# An antibody Fv at the surface of ClpS

The target is the ATP-dependent Clp protease adapter protein ClpS from Rhodobacterales: MALPLGNTRSMLSNVTLMADRKDNDDNDVGVALDVKPKTKRPPLYKVMILNDDFTPMEFVVMVLERFFGMSHAQSFELMLTVHKKGLAVVGVYSHEIAETKVAQVMDFAQRHQHPLQCTMEKE

The starting antibody Fv: VH: QVQLQESGPGLVKPSETLSLTCTVSGGSVNSRNSFLGWIRQPPGKGLEWIGSIHYSGTTFYNPSLKSRVTISVDTSKNQFSLKMNSMTAADTAVYYCARPDRGIQRSGDEYYVKEKDYWGQGTLVTVSS VL: QSALTQPPSVSGAPGQRVAISCTGSSASVDGPFRVHWYQQLPRTAPKLLIYGNSNRASGVPDRFSGSQSGTSASLVITGLQPEDEADYFCQSTDFSTRAKVFGTGTKVTVL

The two are predicted to dock like this:
């Protein structure tokens, strides 16, 4: 089940099986009855695609399909969001997975000589 | 504050090579989310894009000018440059350097793009015998 | 090689609405037409006004708006002010050549 993105549609993601199980359960030995919640999750990161004037729209669609598992219709809608708003959130992941996705997209774009930018920011 | 300043000769003889430099201050030529570009405007006429260079080193050139244009970056001097071979009277124009910048900003739970572009004041290049 | 066609001039009285069209020379299957708008005041460098069809650049007043449909884009100025008297250029990308293309330019006159 994907987390909702900023531009609406749910995206299926078992985004971080590891993150969901581990880091937000801060129920350690000696925990006081206390003033703070004991469950913490590791921070999640939004992966985003940025607009530019040179990357073809069909390349953006291909990136979304190949690296983010989107249908063609979802990819086209998000490509239009990038076009209209200047960026779109394309997934939400643990830090490590987000870094991998960003690196994969950036390497793929560079090898195809497109200046497409992909970045990550804390949710 | 990012500022751009063109420098180079104002007069070039026909068939010679134009060499212009754009110095960037208040920011780096290696900004990840920007392009470094050259645009020209013949007196009293419209704008013509010459070319751009991306942080990755990828270059894009106007096809009608590509055979005689080179854009390069000198990161040690925080400059980028234009060389244009075989100048003719038709190349007389104001030459601008420009840098569109894209920043990501956060408002609440949403991220959005804020765009700002920076242009030099332009430098007139006249091609005359 | 595609040109972006703009009307050579438009005019309006202060407070009026003017619209500037920007039209591509051919239909394309490459995707939606994406247009930026620049304002050029006399003897100054161009200034980004609208990016990506409809997004206002930093510091641009709400009376400037952009839209796009098919191979055509429009810049609308409502509440026309004397300081809006300038040349306006649209700009897009020809993806077949990966080249930026400027429109022919429109002079806005405030009467």
């Amino acid at each position: 089940m994907a987390l909702p993105l900023g531009n609406t549609r749910s995206m299926l993601s078992n985004v971080t099986l590891m993150a969901d199980r581990k880091d937000n359960d801060d129920n350690d030995v000696g925990v006081a009855l206390d003033v703070k919640p004991k469950t913490k999750r590791p921070p999640l990161y939004k992966v985003m695609i940025l607009n530019d004037d040179f990357t073809p729209m069909e390349f953006v669609v291909m990136v979304l399909e190949r690296f983010f598992g989107m249908s063609h219709a979802q990819s086209f809608e998000l490509m239009l969001t990038v076009h209209k708003k200047g960026l779109a959130v394309v997934g939400v992941y643990s830090h490590e997975i987000a870094e991998t996705k960003v690196a994969q997209v950036m390497d793929f774009a560079q090898r195809h000589q497109h200046p497409l930018q992909c970045t990550m920011e804390k949710e | 504050q990012v500022q751009l300043q063109e420098s180079g000769p104002g007069l070039v003889k026909p068939s010679e090579t134009l060499s212009l430099t754009c110095t960037v201050s208040g920011g780096s030529v290696n900004s990840r989310n920007s392009f470094l570009g050259w645009i020209r405007q013949p007196p009293g006429k419209g704008l013509e894009w010459i070319g751009s260079i991306h942080y990755s080193g990828t270059t894009f050139y106007n096809p009608s000018l590509k055979s005689r244009v080179t854009i390069s970056v000198d990161t040690s001097k925080n400059q980028f440059s234009l060389k244009m071979n075989s100048m003719t009277a038709a190349d007389t124009a104001v030459y601008y350097c420009a840098r569109p910048d894209r920043g990501i900003q956060r408002s609440g739970d949403e991220y959005y793009v804020k765009e700002k572009d920076y242009w030099g004041q332009g430098t007139l290049v006249t091609v005359s015998s | 090689q595609s040109a972006l066609t703009q009307p050579p001039s438009v005019s309006g009285a202060p407070g009026q609405r003017v619209a500037i069209s920007c039209t591509g020379s051919s239909a394309s299957v490459d995707g939606p037409f994406r247009v930026h708008w620049y304002q050029q005041l006399p003897r100054t460098a161009p200034k980004l006004l609208i990016y990506g069809n409809s997004n206002r650049a930093s510091g641009v007043p709400d009376r400037f708006s952009g839209s796009q449909s098919g191979t055509s884009a429009s810049l609308v100025i409502t509440g026309l002010q004397p300081e809006d008297e300038a040349d306006y250029f649209c700009q897009s990308t020809d993806f077949s050549t990966r080249a930026k293309v400027f429109g022919t330019g429109t002079k806005v006159t405030v009467l």

In the starting model, aromatic antibody side chains surround target F54 and P115, the light chain meets D53 and H83, and CDR-H3 lies across the strand residues M48, L50 and L87. Antibody residues are marked heavy or light, unmarked residues belong to ClpS, and numbering is sequential along each chain.

All structures and outcomes here are computed, with nothing measured in a lab. Each mutant is compared with the parent sequence, the best design up to that point.

## CDR-H3 and the target strands

Heavy R106E ranks far lower. The arginine only grazes K122 and E123, and the mutant cannot be placed reliably. Repulsion between the new glutamate and E123 is one possible cause.

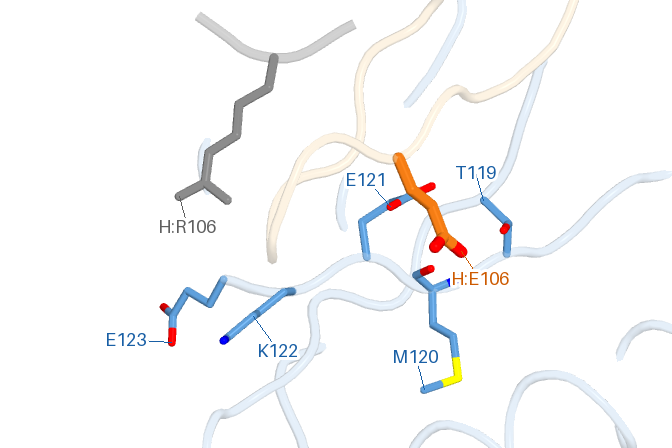
Heavy R106E overlaid on the parent pose near target K122 and E123, with the old side chain gray, the new one orange and target residues blue. Here and below, any dashes link polar atoms that lie close in one sampled model; a bond that most other predictions lack is treated as absent in the text.

Heavy F60L/I104T is a much poorer predicted binder, also without a dependable pose. Heavy F60 rests on F54 and P115, while heavy I104 covers M48, L50, L87 and T119. Shrinking both, and making one polar, probably costs hydrophobic packing, though their effects cannot be separated.

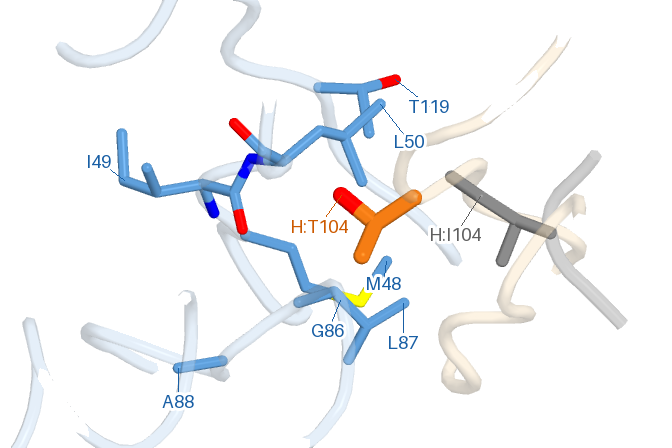
Heavy I104T overlaid on the parent pose beside target M48, L50 and L87.

With heavy R102Q/Y111S/Y112L, the rank falls steeply. In the parent sequence, heavy R102 hydrogen-bonds to the N51 backbone, and heavy Y111 lies across K46, M48 and E121 while bonding to the K122 backbone. Heavy Y112 merely brushes L87. The first two appear to have more to lose, but the mutant's placement is too uncertain to tell.

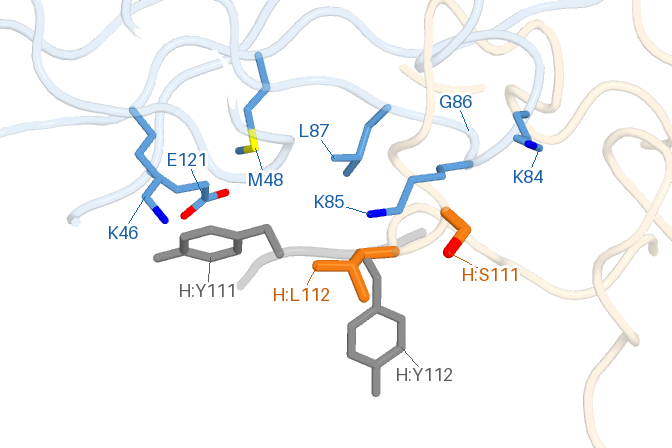
Heavy Y111S/Y112L overlaid on the parent pose near target K46, M48, L87 and E121.

## CDR-H2 beside F54 and Q110

Heavy S56T ranks higher and becomes the parent sequence. Serine hardly reaches Q110, whereas threonine packs against it, presumably helped by its extra methyl group. Elsewhere, light R34 loses a hydrogen bond to the D52 backbone.

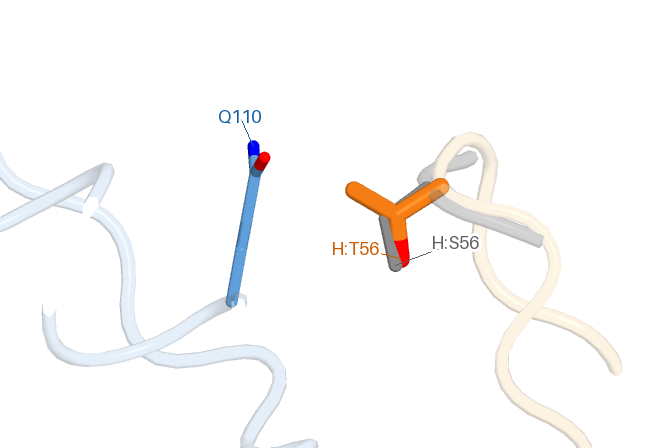
Heavy S56T beside target Q110.

Heavy S52T/H54S is a better predicted binder, and both mutations are carried forward. Heavy T52 turns a glancing contact with F54 into packing, and heavy S54 keeps the histidine's contact with P115. Neighbouring heavy Y55 now settles against M106 and P115 and hydrogen-bonds to the P115 backbone. Removing the histidine ring may give it room, although neither mutation is tested alone.

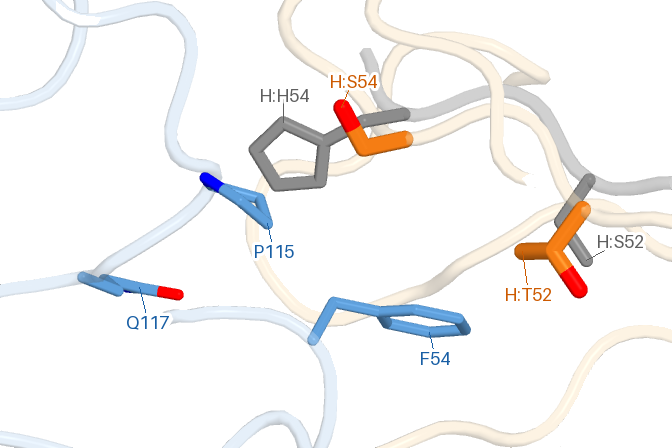
Heavy S52T/H54S near target F54, P115 and Q117.

## Both chains around the N51–P56 loop

Heavy R102I with light D30S/K100N ranks far lower. Isoleucine cannot reproduce the hydrogen bonds from heavy R102 to Q117 and the N51 backbone. Light N100 scarcely reaches F54, where lysine packs, and light position 30 has no lasting contact either way. The pose shifts, drawing heavy S54 and heavy Y55 off P115, and new contacts with Q117 apparently do not compensate.

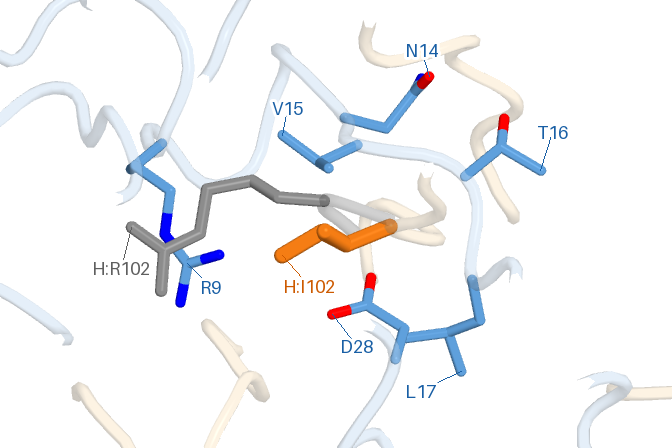
Heavy R102I, with the parent antibody overlaid on the new pose, near target R9, N14, V15, T16, L17 and D28.

Combining heavy F35R/Y112L with light R98L gives a much poorer predicted binder with no reliable pose. Heavy F35 normally sits against D52, F54 and P115, light R98 leans on P56, and heavy Y112 skims L87. A charge in place of the phenyl ring plausibly disrupts packing, but the other mutations may contribute.

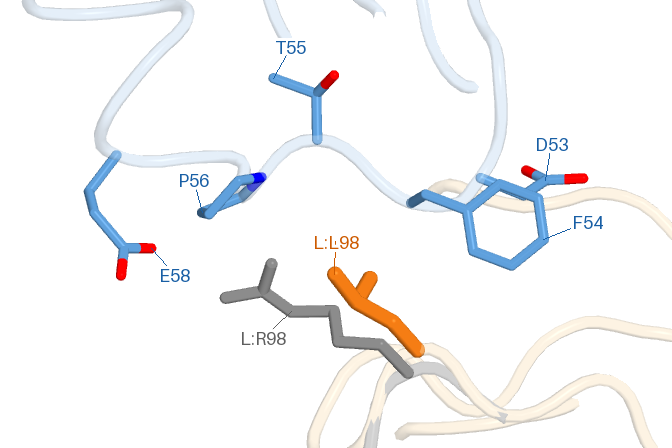
Light R98L overlaid on the parent pose near target F54, T55 and P56.

The mutant carrying heavy F60K/Y111S and light T93R ranks lower. Heavy K60 keeps F54 but loses P115, and heavy S111 exchanges the tyrosine's broad packing and backbone bond for hydrogen bonds to K46 and E121. Light R93 gains a salt bridge to D53, which threonine only grazes. As the pose shifts, heavy W49 leaves F54 and heavy Y55 leaves M106. The new polar contacts seem a poor trade for aromatic packing.

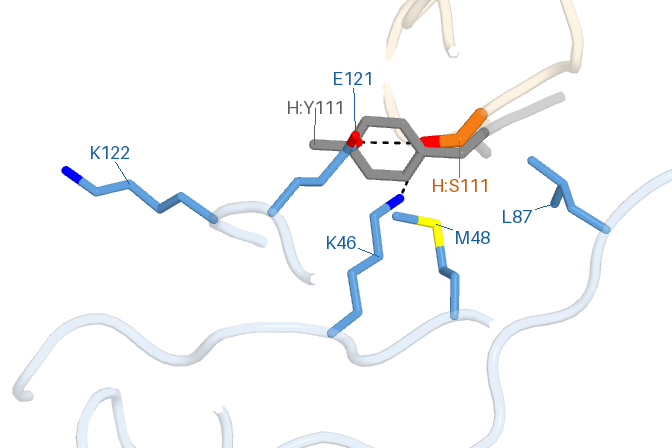
Heavy Y111S among target K46, M48, L87, E121 and K122.

Light D30E leaves the rank about the same and is not kept. Aspartate makes no stable contact, and the longer glutamate only just reaches M57, probably too little to matter.

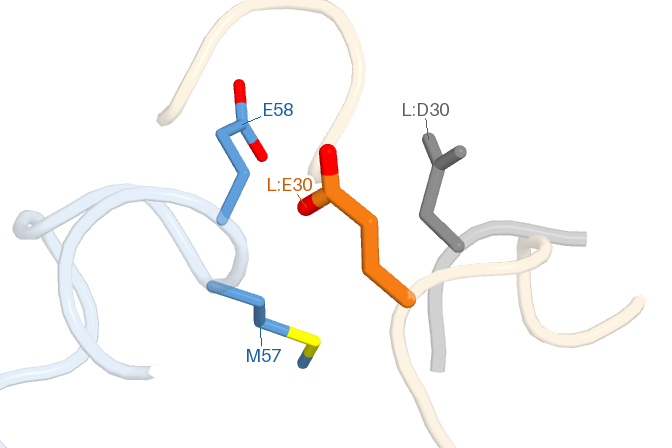
Light D30E near target M57 and E58.

Heavy R32G/F35Y with light R98Q ranks much lower. Heavy Y35 gains hydrogen bonds to Q117 and the P115 backbone but loses F54. Light Q98 swaps packing on P56 for a bond to the F54 backbone, and heavy G32 gives up a faint contact with M106. Both mutants that replace heavy F35 fare badly, suggesting that its fit against F54 matters, but both also replace light R98.

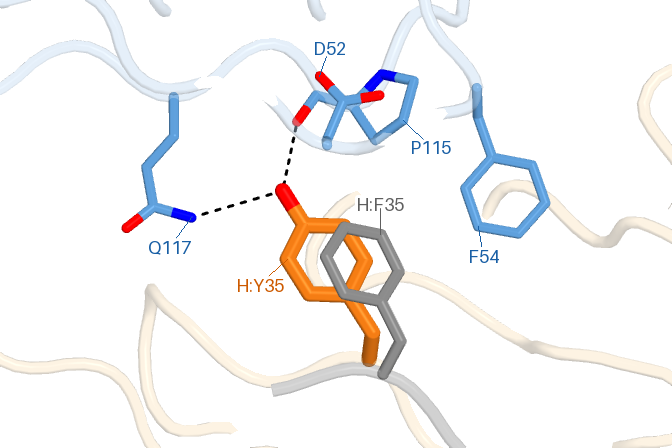
Heavy F35Y among target D52, F54, P115 and Q117.

## The flanking helices and D53

Light P32R/F95L ranks about level, so the parent sequence stays. Light R32 packs on M57 instead of L80 and H83, while its backbone still bonds to H83. Light L95 preserves the phenylalanine's contact with M57, which suggests that this contact needs no ring.

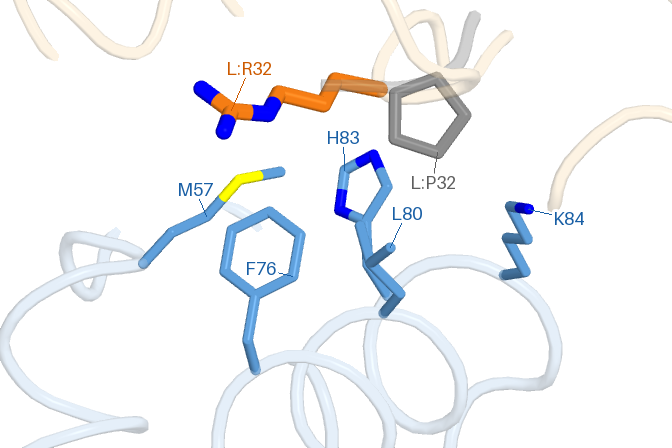
Light P32R near target M57, L80 and H83.

Heavy Y55R/Y112L/V113L is a poorer predicted binder. Heavy R55 retains M106 and a bond to the L116 backbone, but loses the tyrosine's packing and hydrogen bond at P115. Heavy L112 remains marginal, heavy L113 adds L50 to its contacts with G86 and L87, and light K100 gains a salt bridge to D53. The loss at P115 may outweigh these gains, though no mutant isolates it.

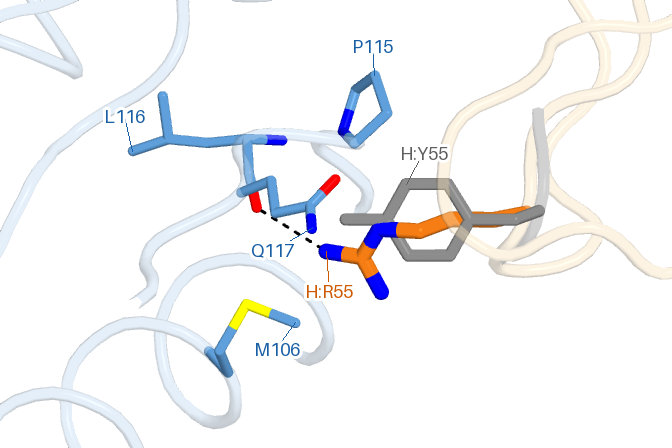
Heavy Y55R beside target M106, P115, L116 and Q117.

Light T93L makes little difference to the rank and is set aside. Leucine packs against D53 where threonine hardly touches it, and light K100 forms a salt bridge there, while heavy Y111 loses L87. Once more, added contact at D53 comes without a higher rank.

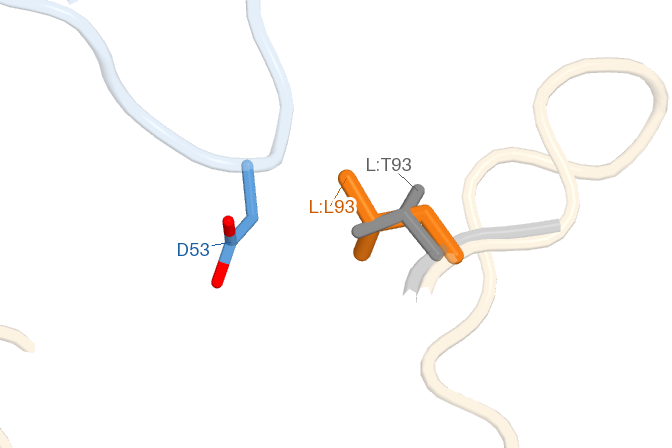
Light T93L beside target D53.

On its own, light P32R ranks about the same and is not adopted. Arginine again lies against M57, giving up the proline's packing on L80 and H83, and this time the backbone hydrogen bond too. The exchange appears roughly even.

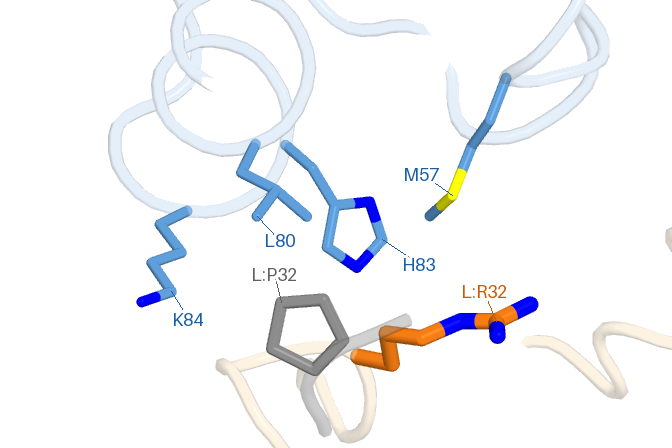
Light P32R beside target M57, L80, H83 and K84.

Heavy T58I/P100E with light P32Y ranks higher, and all three mutations are kept. Heavy I58 packs against Q113 and H114, where threonine only brushes Q113. Light Y32 spans M57 and L80, losing the proline's packing on H83 but keeping its backbone bond there. Heavy position 100 has no steady contact before or after, so contacts cannot explain any part it plays. Heavy N33 and heavy Y55 gain packing on Q117, while heavy S54 and heavy Y55 lose it on P115. Larger side chains at both edges may account for the gain, but no single mutation can be credited.

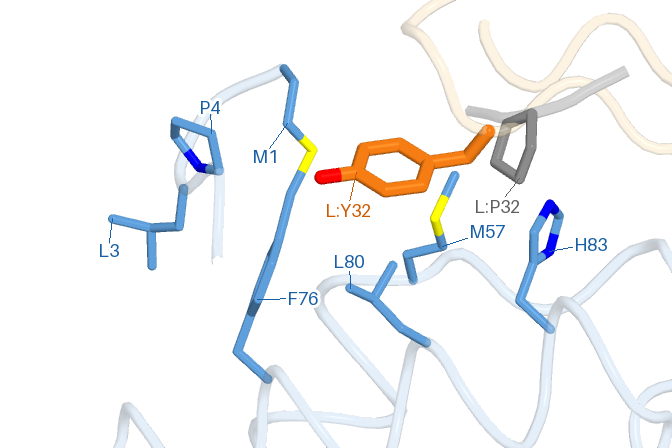
Light P32Y near target M57, F76, L80 and H83.

## The whole interface

This last mutant is the best design overall and ranks far above the start, with a confidently predicted interface. It carries heavy S52T/H54S/S56T/T58I/P100E and light P32Y.

Its sequence: VH: QVQLQESGPGLVKPSETLSLTCTVSGGSVNSRNSFLGWIRQPPGKGLEWIGTISYTGITFYNPSLKSRVTISVDTSKNQFSLKMNSMTAADTAVYYCAREDRGIQRSGDEYYVKEKDYWGQGTLVTVSS VL: QSALTQPPSVSGAPGQRVAISCTGSSASVDGYFRVHWYQQLPRTAPKLLIYGNSNRASGVPDRFSGSQSGTSASLVITGLQPEDEADYFCQSTDFSTRAKVFGTGTKVTVL

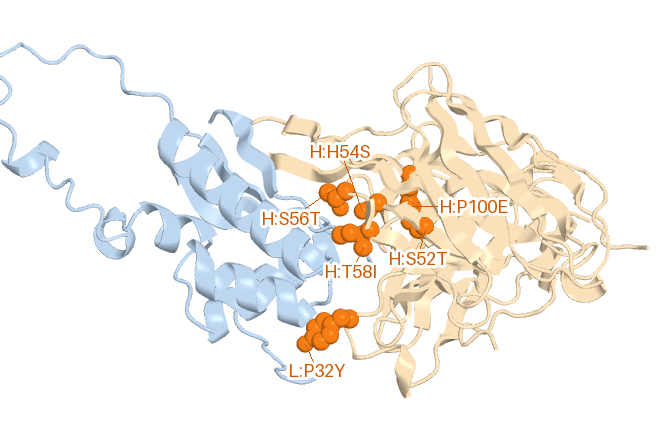
The final complex, with ClpS pale blue, the antibody pale orange and side chains that differ from the start as orange spheres.

The predictions favor an aromatic core around F54 and P115, built from heavy F35, heavy W49 and heavy F60, with heavy Y55 bonding to the P115 backbone. Over the strands they favor hydrophobic bulk, supplied by heavy I104, heavy Y111 and heavy V113. The polar N51–D53 stretch is met by heavy R102, light R34 and light H36, while heavy R106 bonds to the K122 backbone and light R98 to Q113 and H114. Much of this evidence comes from combined mutations, so individual roles remain inferences.

Around that core, the models prefer branched side chains in CDR-H2: threonine at heavy 52 and 56 and isoleucine at heavy 58, accompanied by a small residue at heavy 54 and tyrosine at light 32. They disfavor glutamate at heavy 106, and combinations that remove heavy R102 or replace the central aromatics with small or charged residues. Avoid giving up that packing for extra hydrogen bonds or salt bridges, a trade the predictions do not reward here.